# Designing a nanobody against a bacterial cyclic-phosphate processing receiver domain

This site on a bacterial cyclic-phosphate processing Receiver domain-containing protein posed a mixed chemical problem. A binder had to cover nonpolar helical side chains while accommodating the polar groups of an adjacent strand and the charges around the rim. All structures and outcomes here come from a computational model and are plausible but untested predictions.

Target sequence: MKIFLDDERVPPKDWTLVRWPNEAIELLKTEKVSIISLDHDLGNDEKGTGYDVILWIEEAVATTNYDPPQILVHSANTSARQKMQAGILNINRLLKLRA

Starting nanobody: QVQLVESGGGLVQAGDSLRLSCAASGRFSSLRATAWFRQAPGKEREFVAAINWLIDSTYYADSVRGRFTISKDNAKNTVNLRMNSLKSEDTAIYYCAAGFPLSEDLLDDPSFYLYWGQGTQVTVSS

Here is the predicted structure of the unmutated complex.
């Protein structure tokens, strides 16, 4: 399963569109997601951003044997992209420690 | 455990083509990517190309884009690197590696590749 988290854009062909971080997280918990692509800004910060998904994955990898998907960032917000990419690097380092 | 064995290296002339193969044996549990790195004498090891088994995507260093093609052969459990239009600066030992980089930005970092082959020499004379 391929997940596209976005509030406005049409997902790539054969990708599942999700609107909010909690929806993405519920699908990630199934461990059937091979790749997720994250926007950051979803139009209502009180319902979360794409960064909340990265934080959830980090916690899952840090505290369990969770096997994360491939993680892409498609946000146009430069500072958000950098923050999310740093989070992805940290998740990969946690996986290395588990190995 | 995963074992990787490279083959196909040799001495060629500038402008020639070569095909490298990386044969894998053993278990592939959490691994999701196979990459080629190369190291020339006196230089640091550099990323060449990668294929992500999980999502069937390919990635290339700028220095080889358009000249090299990475592909997989699931029937033979191999990853191949076709090298066209070879130049003298392509001279190096080529290493196959397998690992688990989670994103495109991390695939050129050798620290996320757990298993490495012995290397195969490619020499391009002018």
């Amino acid at each position: 399963m391929k997940i596209f988290l976005d509030d406005e854009r049409v997902p790539p062909k054969d990708w599942t569109l999700v609107r909010w971080p909690n929806e993405a997280i519920e699908l990630l918990k199934t461990e059937k997601v091979s790749i997720i692509s994250l926007d950051h800004d979803l139009g209502n910060d009180e319902k979360g951003t794409g960064y909340d998904v990265i934080l959830w994955i980090e916690e899952a990898v840090a505290t369990t044997n969770y096997d994360p998907p491939q993680i892409l960032v498609h946000s146009a917000n430069t500072s958000a992209r950098q923050k999310m990419q740093a989070g992805i690097l940290n998740i990969n380092r946690l996986l290395k420690l588990r190995a | 455990q995963v074992q990787l064995v490279e083959s196909g290296g040799g001495l060629v002339q500038a402008g020639d083509s070569l095909r490298l193969s990386c044969a894998a044996s053993g278990r592939f549990s959490s691994l999701r990517a196979t990459a080629w790195f190369r190291q020339a004498p006196g230089k640091e090891r550099e990323f060449v190309a990668a294929i992500n088994w999980l999502i069937d995507s390919t990635y290339y260093a700028d220095s080889v884009r358009g000249r090299f093609t990475i592909s997989k052969d699931n029937a033979k459990n191999t990853v191949n690197l076709r090298m066209n239009s070879l130049k003298s600066e392509d001279t190096a030992i080529y290493y196959c590696a397998a690992g688990f980089p989670l994103s495109e930005d991390l695939l050129d970092d050798p620290s996320f590749y757990l298993y490495w082959g012995q290397g195969t020499q490619v020499t391009v004379s002018s």

Residues are numbered sequentially along each chain, without an antibody numbering scheme. Every mutation was in the binder, and each trial was compared with the working design, the best found up to that point.

## Trial 1

F100->R, L102->P and S111->N altered CDR3. F100 had rested on target L95 and K96, and S111 had hydrogen-bonded to target K96. L102 had packed against the target's helix, with backbone bonds to Q70, I71 and N92.

The variant ranked far worse and could not be placed reliably. Proline lacks an amide hydrogen and may have disrupted the backbone pairing.

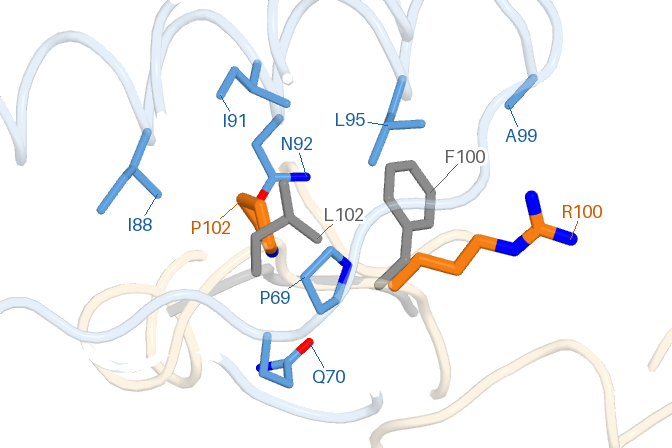
L102->P and F100->R overlaid on the earlier pose near target Q70, N92 and L95, with old side chains gray, new ones orange and target residues blue. Here and below, any dashes link polar atoms that lie close in one sampled model; some don't hold up in repeat predictions, and the text doesn't count them.

## Trial 2

I55->T, F100->N and F112->I changed nonpolar contacts. I55 had touched target S34, I35 and Q70; F100, target L95 and K96; and F112, target L89, N92 and R93.

The design underperformed badly in silico, with no dependable pose. Shrinking all these side chains together plausibly removed too much packing.

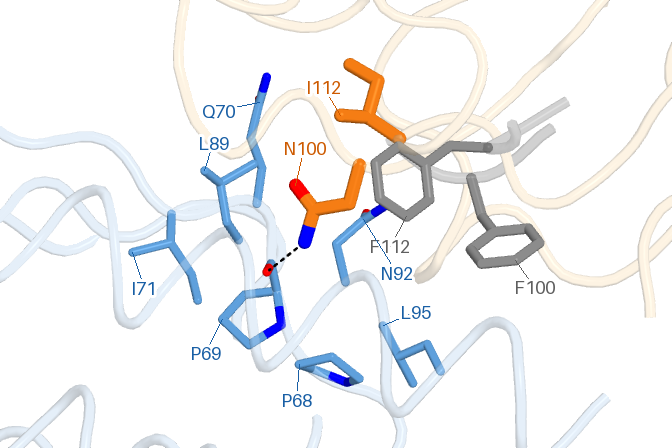
F112->I and F100->N near target L89, N92 and L95.

## Trial 3

S111->L and L114->T came together. The backbone of S111 had bonded to target K96, while L114 had grazed target A99.

Predicted affinity decreased. L111 kept the backbone bond and T114 brushed target K96, so the contacts offered little explanation.

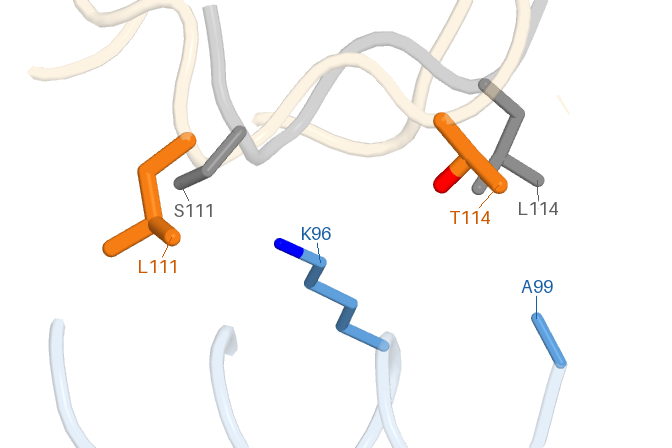
S111->L and L114->T beside target K96 and A99.

## Trial 4

I55->T accompanied S103->N. I55 had lain against target S34, I35 and Q70, and S103 had lightly touched target Q70, I71 and I88.

The modelled interface deteriorated sharply. N103 bonded to target Q85 and the I71 backbone, but T55 retained only target I35, and binder R32 and P101 lost their bonds to target Q70. The new bonds may have come at the cost of the fit along the strand.

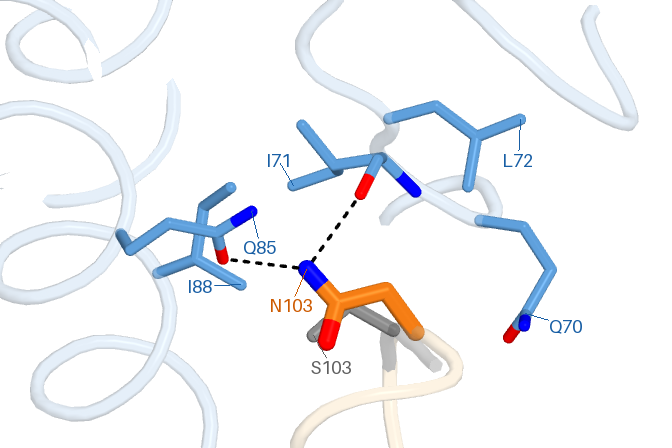
S103->N among target Q70, I71 and Q85.

## Trial 5

This trial combined L54->R, S111->E and L114->N. Previously, L54 had packed on target S34, S111 had bonded to target K96, and L114 had skimmed target A99.

The variant ranked better and became the working design. R54 formed a salt bridge with target D67, E111 formed one with target R93, and N114 bonded to the target K96 backbone, although I55 left target Q70. Matching the rim's polar groups probably helped, but no single mutation could be credited.

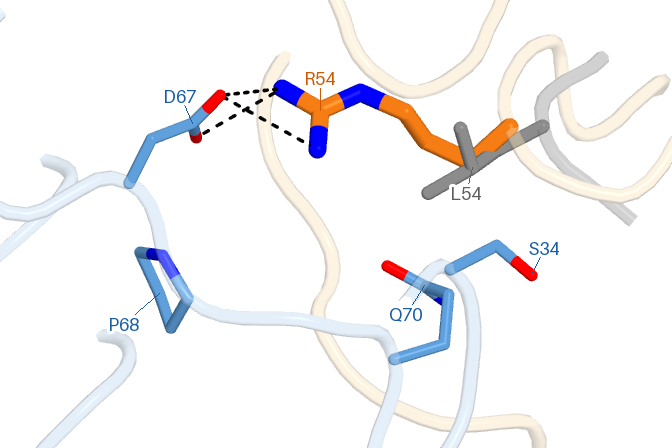
L54->R near target S34, D67 and Q70.

## Trial 6

R54->S, L102->F and F112->L were tested together. R54 had paired with target D67, L102 had sat against target P68, I91, N92 and L95, and F112 had covered target L89, N92 and R93.

The result ranked far worse, and its placement was uncertain. Serine could not form the salt bridge, and a rigid ring may have been too bulky at 102.

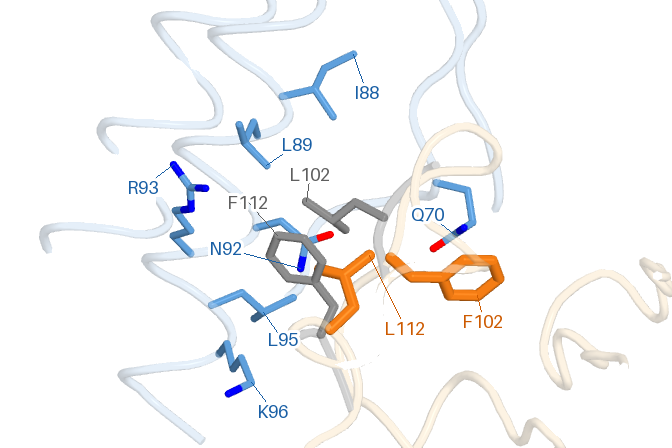
L102->F and F112->L overlaid on the earlier pose near target I88, L89 and N92.

## Trial 7

R32->L was paired with F112->W. In CDR1, R32 had engaged target D67, Q70 and the P68 and P69 backbone. F112 had rested on target L89, N92 and R93.

The modelled interaction got much weaker. W112 kept the same partners, but L32 merely grazed target P68. Binder P101 and L102 lost their bonds to target Q70, despite new bonds from N52 and R54. Removing the arginine's polar network was the likelier cause.

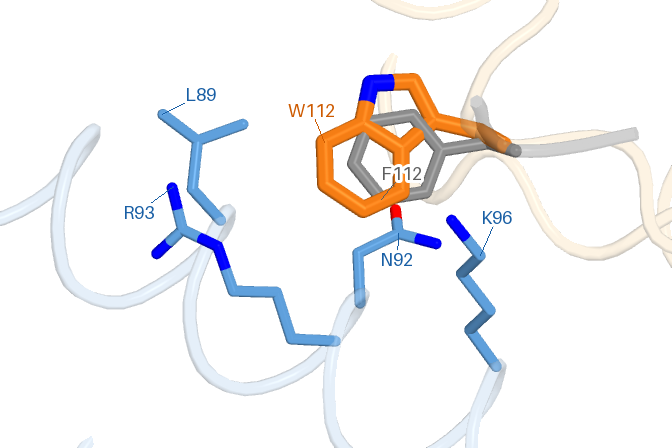
F112->W against target L89, N92 and R93.

## Trial 8

I55->V shortened a side chain touching target S34 and I35. L102->R replaced the leucine lying against target P68, I91, N92 and L95.

The variant ranked far worse, without a credible pose. A charge probably suited those largely nonpolar surroundings poorly.

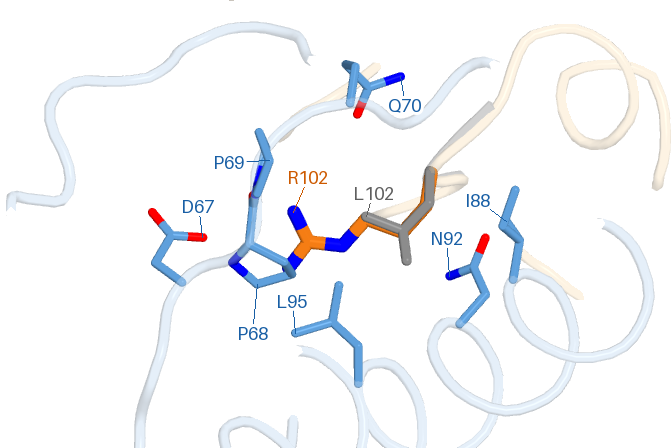
L102->R overlaid on the earlier pose near target P68, N92 and L95.

## Trial 9

L102->I and E104->P reshaped CDR3. L102 had joined target strand and helix through packing and backbone bonds, whereas E104 had only brushed target L72.

This pair outperformed the working design in silico and replaced it. I102 packed on target I88, I91 and N92, keeping the backbone bonds to I71 and N92. P104 settled on target I35, Q70 and L72, and binder N52 bonded to Q70 as R32 released it. Proline may have added nonpolar contact while stiffening the loop, and isoleucine favors an extended backbone.

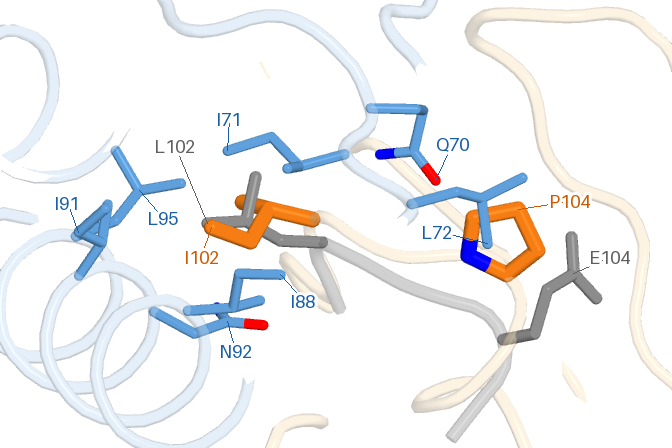
L102->I and E104->P beside target I71, L72, I88 and I91.

## Trial 10

The mutations were T34->S, F100->Y and P101->I. Binder T34 had made no lasting contact, F100 had touched target L95 and A99, and the backbones of F100 and P101 had bonded to target N92 and Q70, respectively.

Predicted affinity fell. Both backbone bonds survived, but Y100 left target L95, which I102 picked up, and E111 lost its salt bridge. These shifts did not clearly explain the decline.

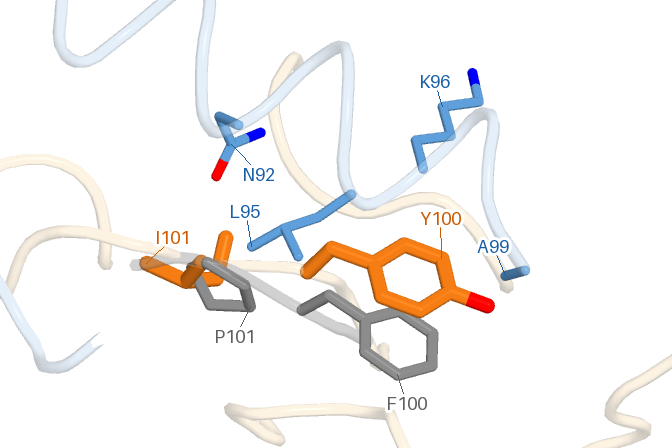
F100->Y and P101->I near target N92, L95 and A99.

## Trial 11

I102->T and P104->I revisited the loop's center. I102 had packed on target I88, I91 and N92, and P104 on target I35, Q70 and L72.

The design underperformed severely in silico and had no trustworthy pose. A hydroxyl in a nonpolar site, the loss of proline's constraint, or both could have been responsible.

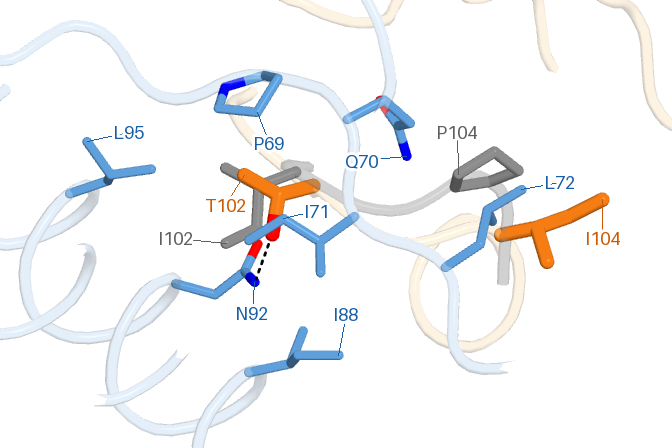
I102->T and P104->I near target Q70, L72 and I88.

## Trial 12

R32->K came with D105->A. R32 had paired with target D67, bonded to the P68 backbone and packed on P68 and L95. D105 had scarcely reached target L72.

The modelled interface deteriorated. K32 preserved the polar contacts but lost the packing, A105 made no lasting contact, and binder R54 and P104 left target Q70. Arginine's broad, flat end may have supplied more than charge.

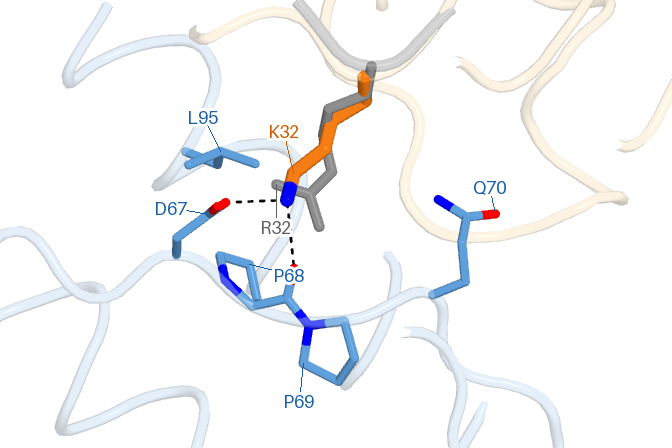
R32->K beside target D67, P68 and L95.

## Trial 13

P101->I was combined with F112->L. The backbone of P101 had bonded to target Q70, and F112 had covered target L89, N92 and R93.

Predicted affinity increased, making this the working design. I101 kept the bond, L112 packed on target L89 and N92, and I55 regained target Q70. Meanwhile, P104 left Q70 and E111 lost its salt bridge. The contacts did not account for the gain, but both mutations had appeared in lower-ranked variants, so their partners evidently mattered.

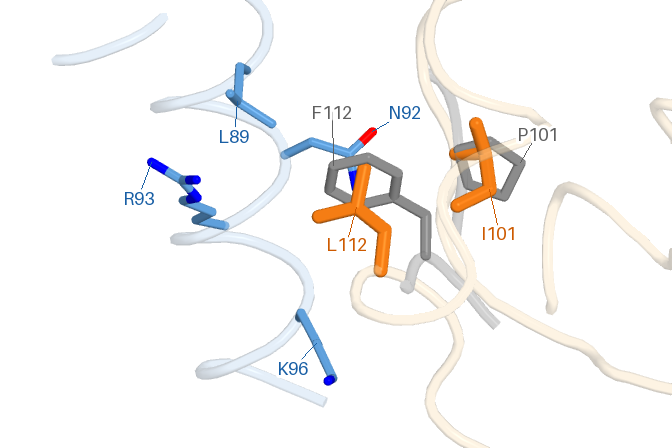
F112->L and P101->I, with target L89, N92 and R93.

## Trial 14

F100->Y and P110->L came next. F100 had touched target A99 and made a backbone bond to N92, while P110 had no persistent contact.

The ranking was essentially unchanged, and the working design stayed. Y100 kept the bond and shifted onto target L95, and L110 remained unengaged. One aromatic ring seemed about as serviceable as the other.

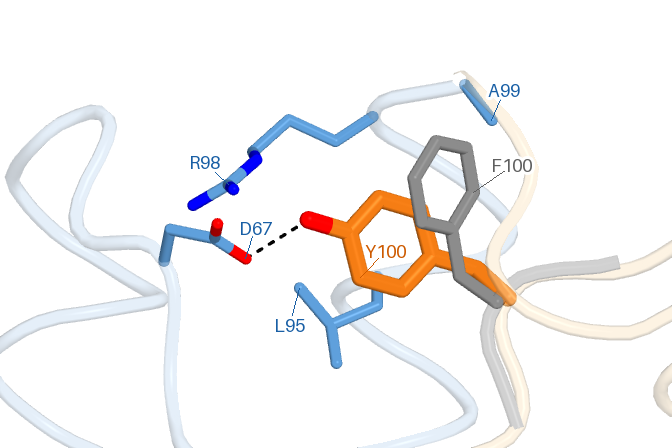
F100->Y near target L95 and A99.

## Trial 15

I55->S accompanied F100->Y. I55 had packed on target I35 and Q70, and F100 on target A99.

The modelled interaction got weaker. Y100 bonded to target D67 and packed on P68 and L95, but S55 only grazed target Q70, which binder N52 and R54 also left. Given trial 14, the lost isoleucine packing was the likelier cause.

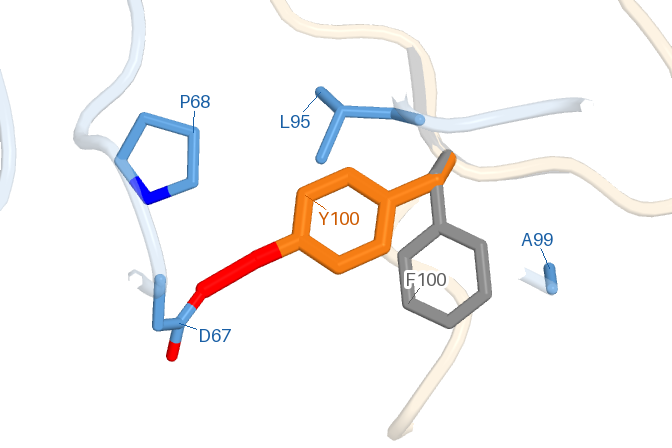
F100->Y beside target D67, P68 and L95.

## Trial 16

I102->M was tested with N114->V. I102 had contacted target I88, I91, N92 and L95, and N114 had bonded to the target K96 backbone.

The variant ranked far worse. M102 kept its backbone bonds and reached target P68 and I71, but left I88. V114 packed on target K96 without the bond, and L106 left target N92. Methionine's flexibility or the missing bond may have contributed.

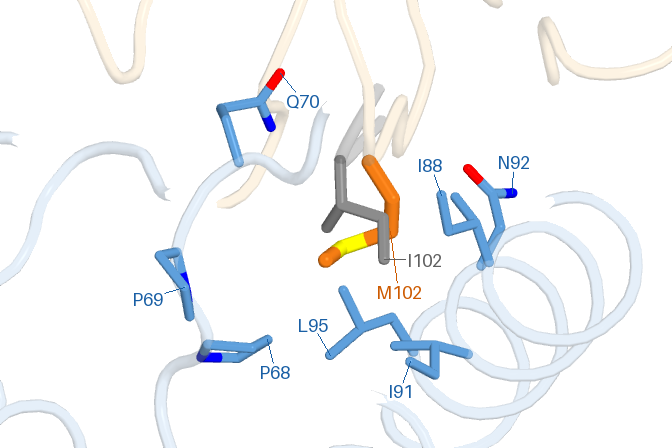
I102->M among target P68, I88, I91 and L95.

## Trial 17

D56->G, F100->Y and P110->L were combined. Neither D56 nor P110 had held a steady contact, while F100 had touched target A99.

Predicted affinity stayed about level, so the working design was kept. G56 and L110 remained unengaged. Y100 bonded to target D67 and packed on L95, while R54 left target Q70. The added bond brought no evident net gain.

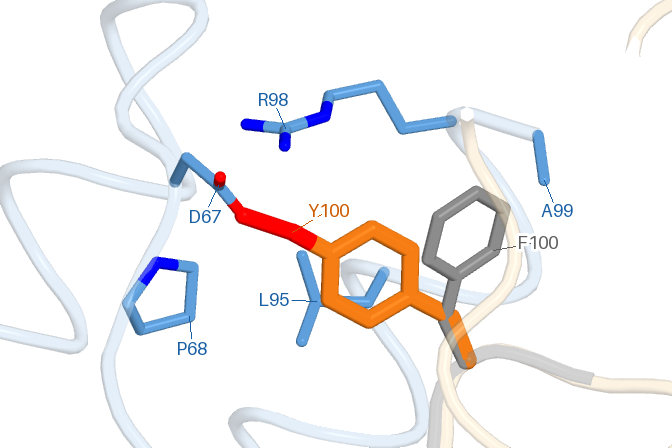
F100->Y near target D67, L95 and A99.

## What the predictions favor

The best design came from trial 13 and ranked far better than the start, with a confidently modelled interface. It carried L54->R, P101->I, L102->I, E104->P, S111->E, F112->L and L114->N.

Final nanobody: QVQLVESGGGLVQAGDSLRLSCAASGRFSSLRATAWFRQAPGKEREFVAAINWRIDSTYYADSVRGRFTISKDNAKNTVNLRMNSLKSEDTAIYYCAAGFIISPDLLDDPELYNYWGQGTQVTVSS

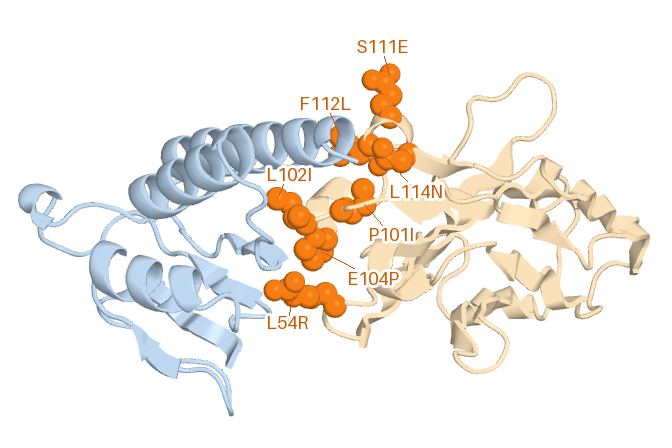
The final complex, with the target pale blue, the binder pale orange and side chains that differ from the start as orange spheres.

The predictions favored a CDR3 whose backbone at 100–102 bonded to target Q70, I71 and N92. Binder 102 suited isoleucine or leucine against the helix around target I91. Variants with proline, phenylalanine, arginine, threonine or methionine there all ranked far worse, though always alongside other mutations.

Nonpolar packing was also favored from binder I55 onto target I35, from P104 onto target L72, and from L106 and L112 onto target L89, with an aromatic ring at binder 100. At the rim, the model preferred arginines at binder 32 and 54 facing target D67, and asparagine at 114 bonding to the target K96 backbone. The salt bridge to target R93 appeared dispensable.

The predictions argued against shrinking binder I55, replacing R32, or adding hydrogen bonds at the expense of the contacts around target Q70.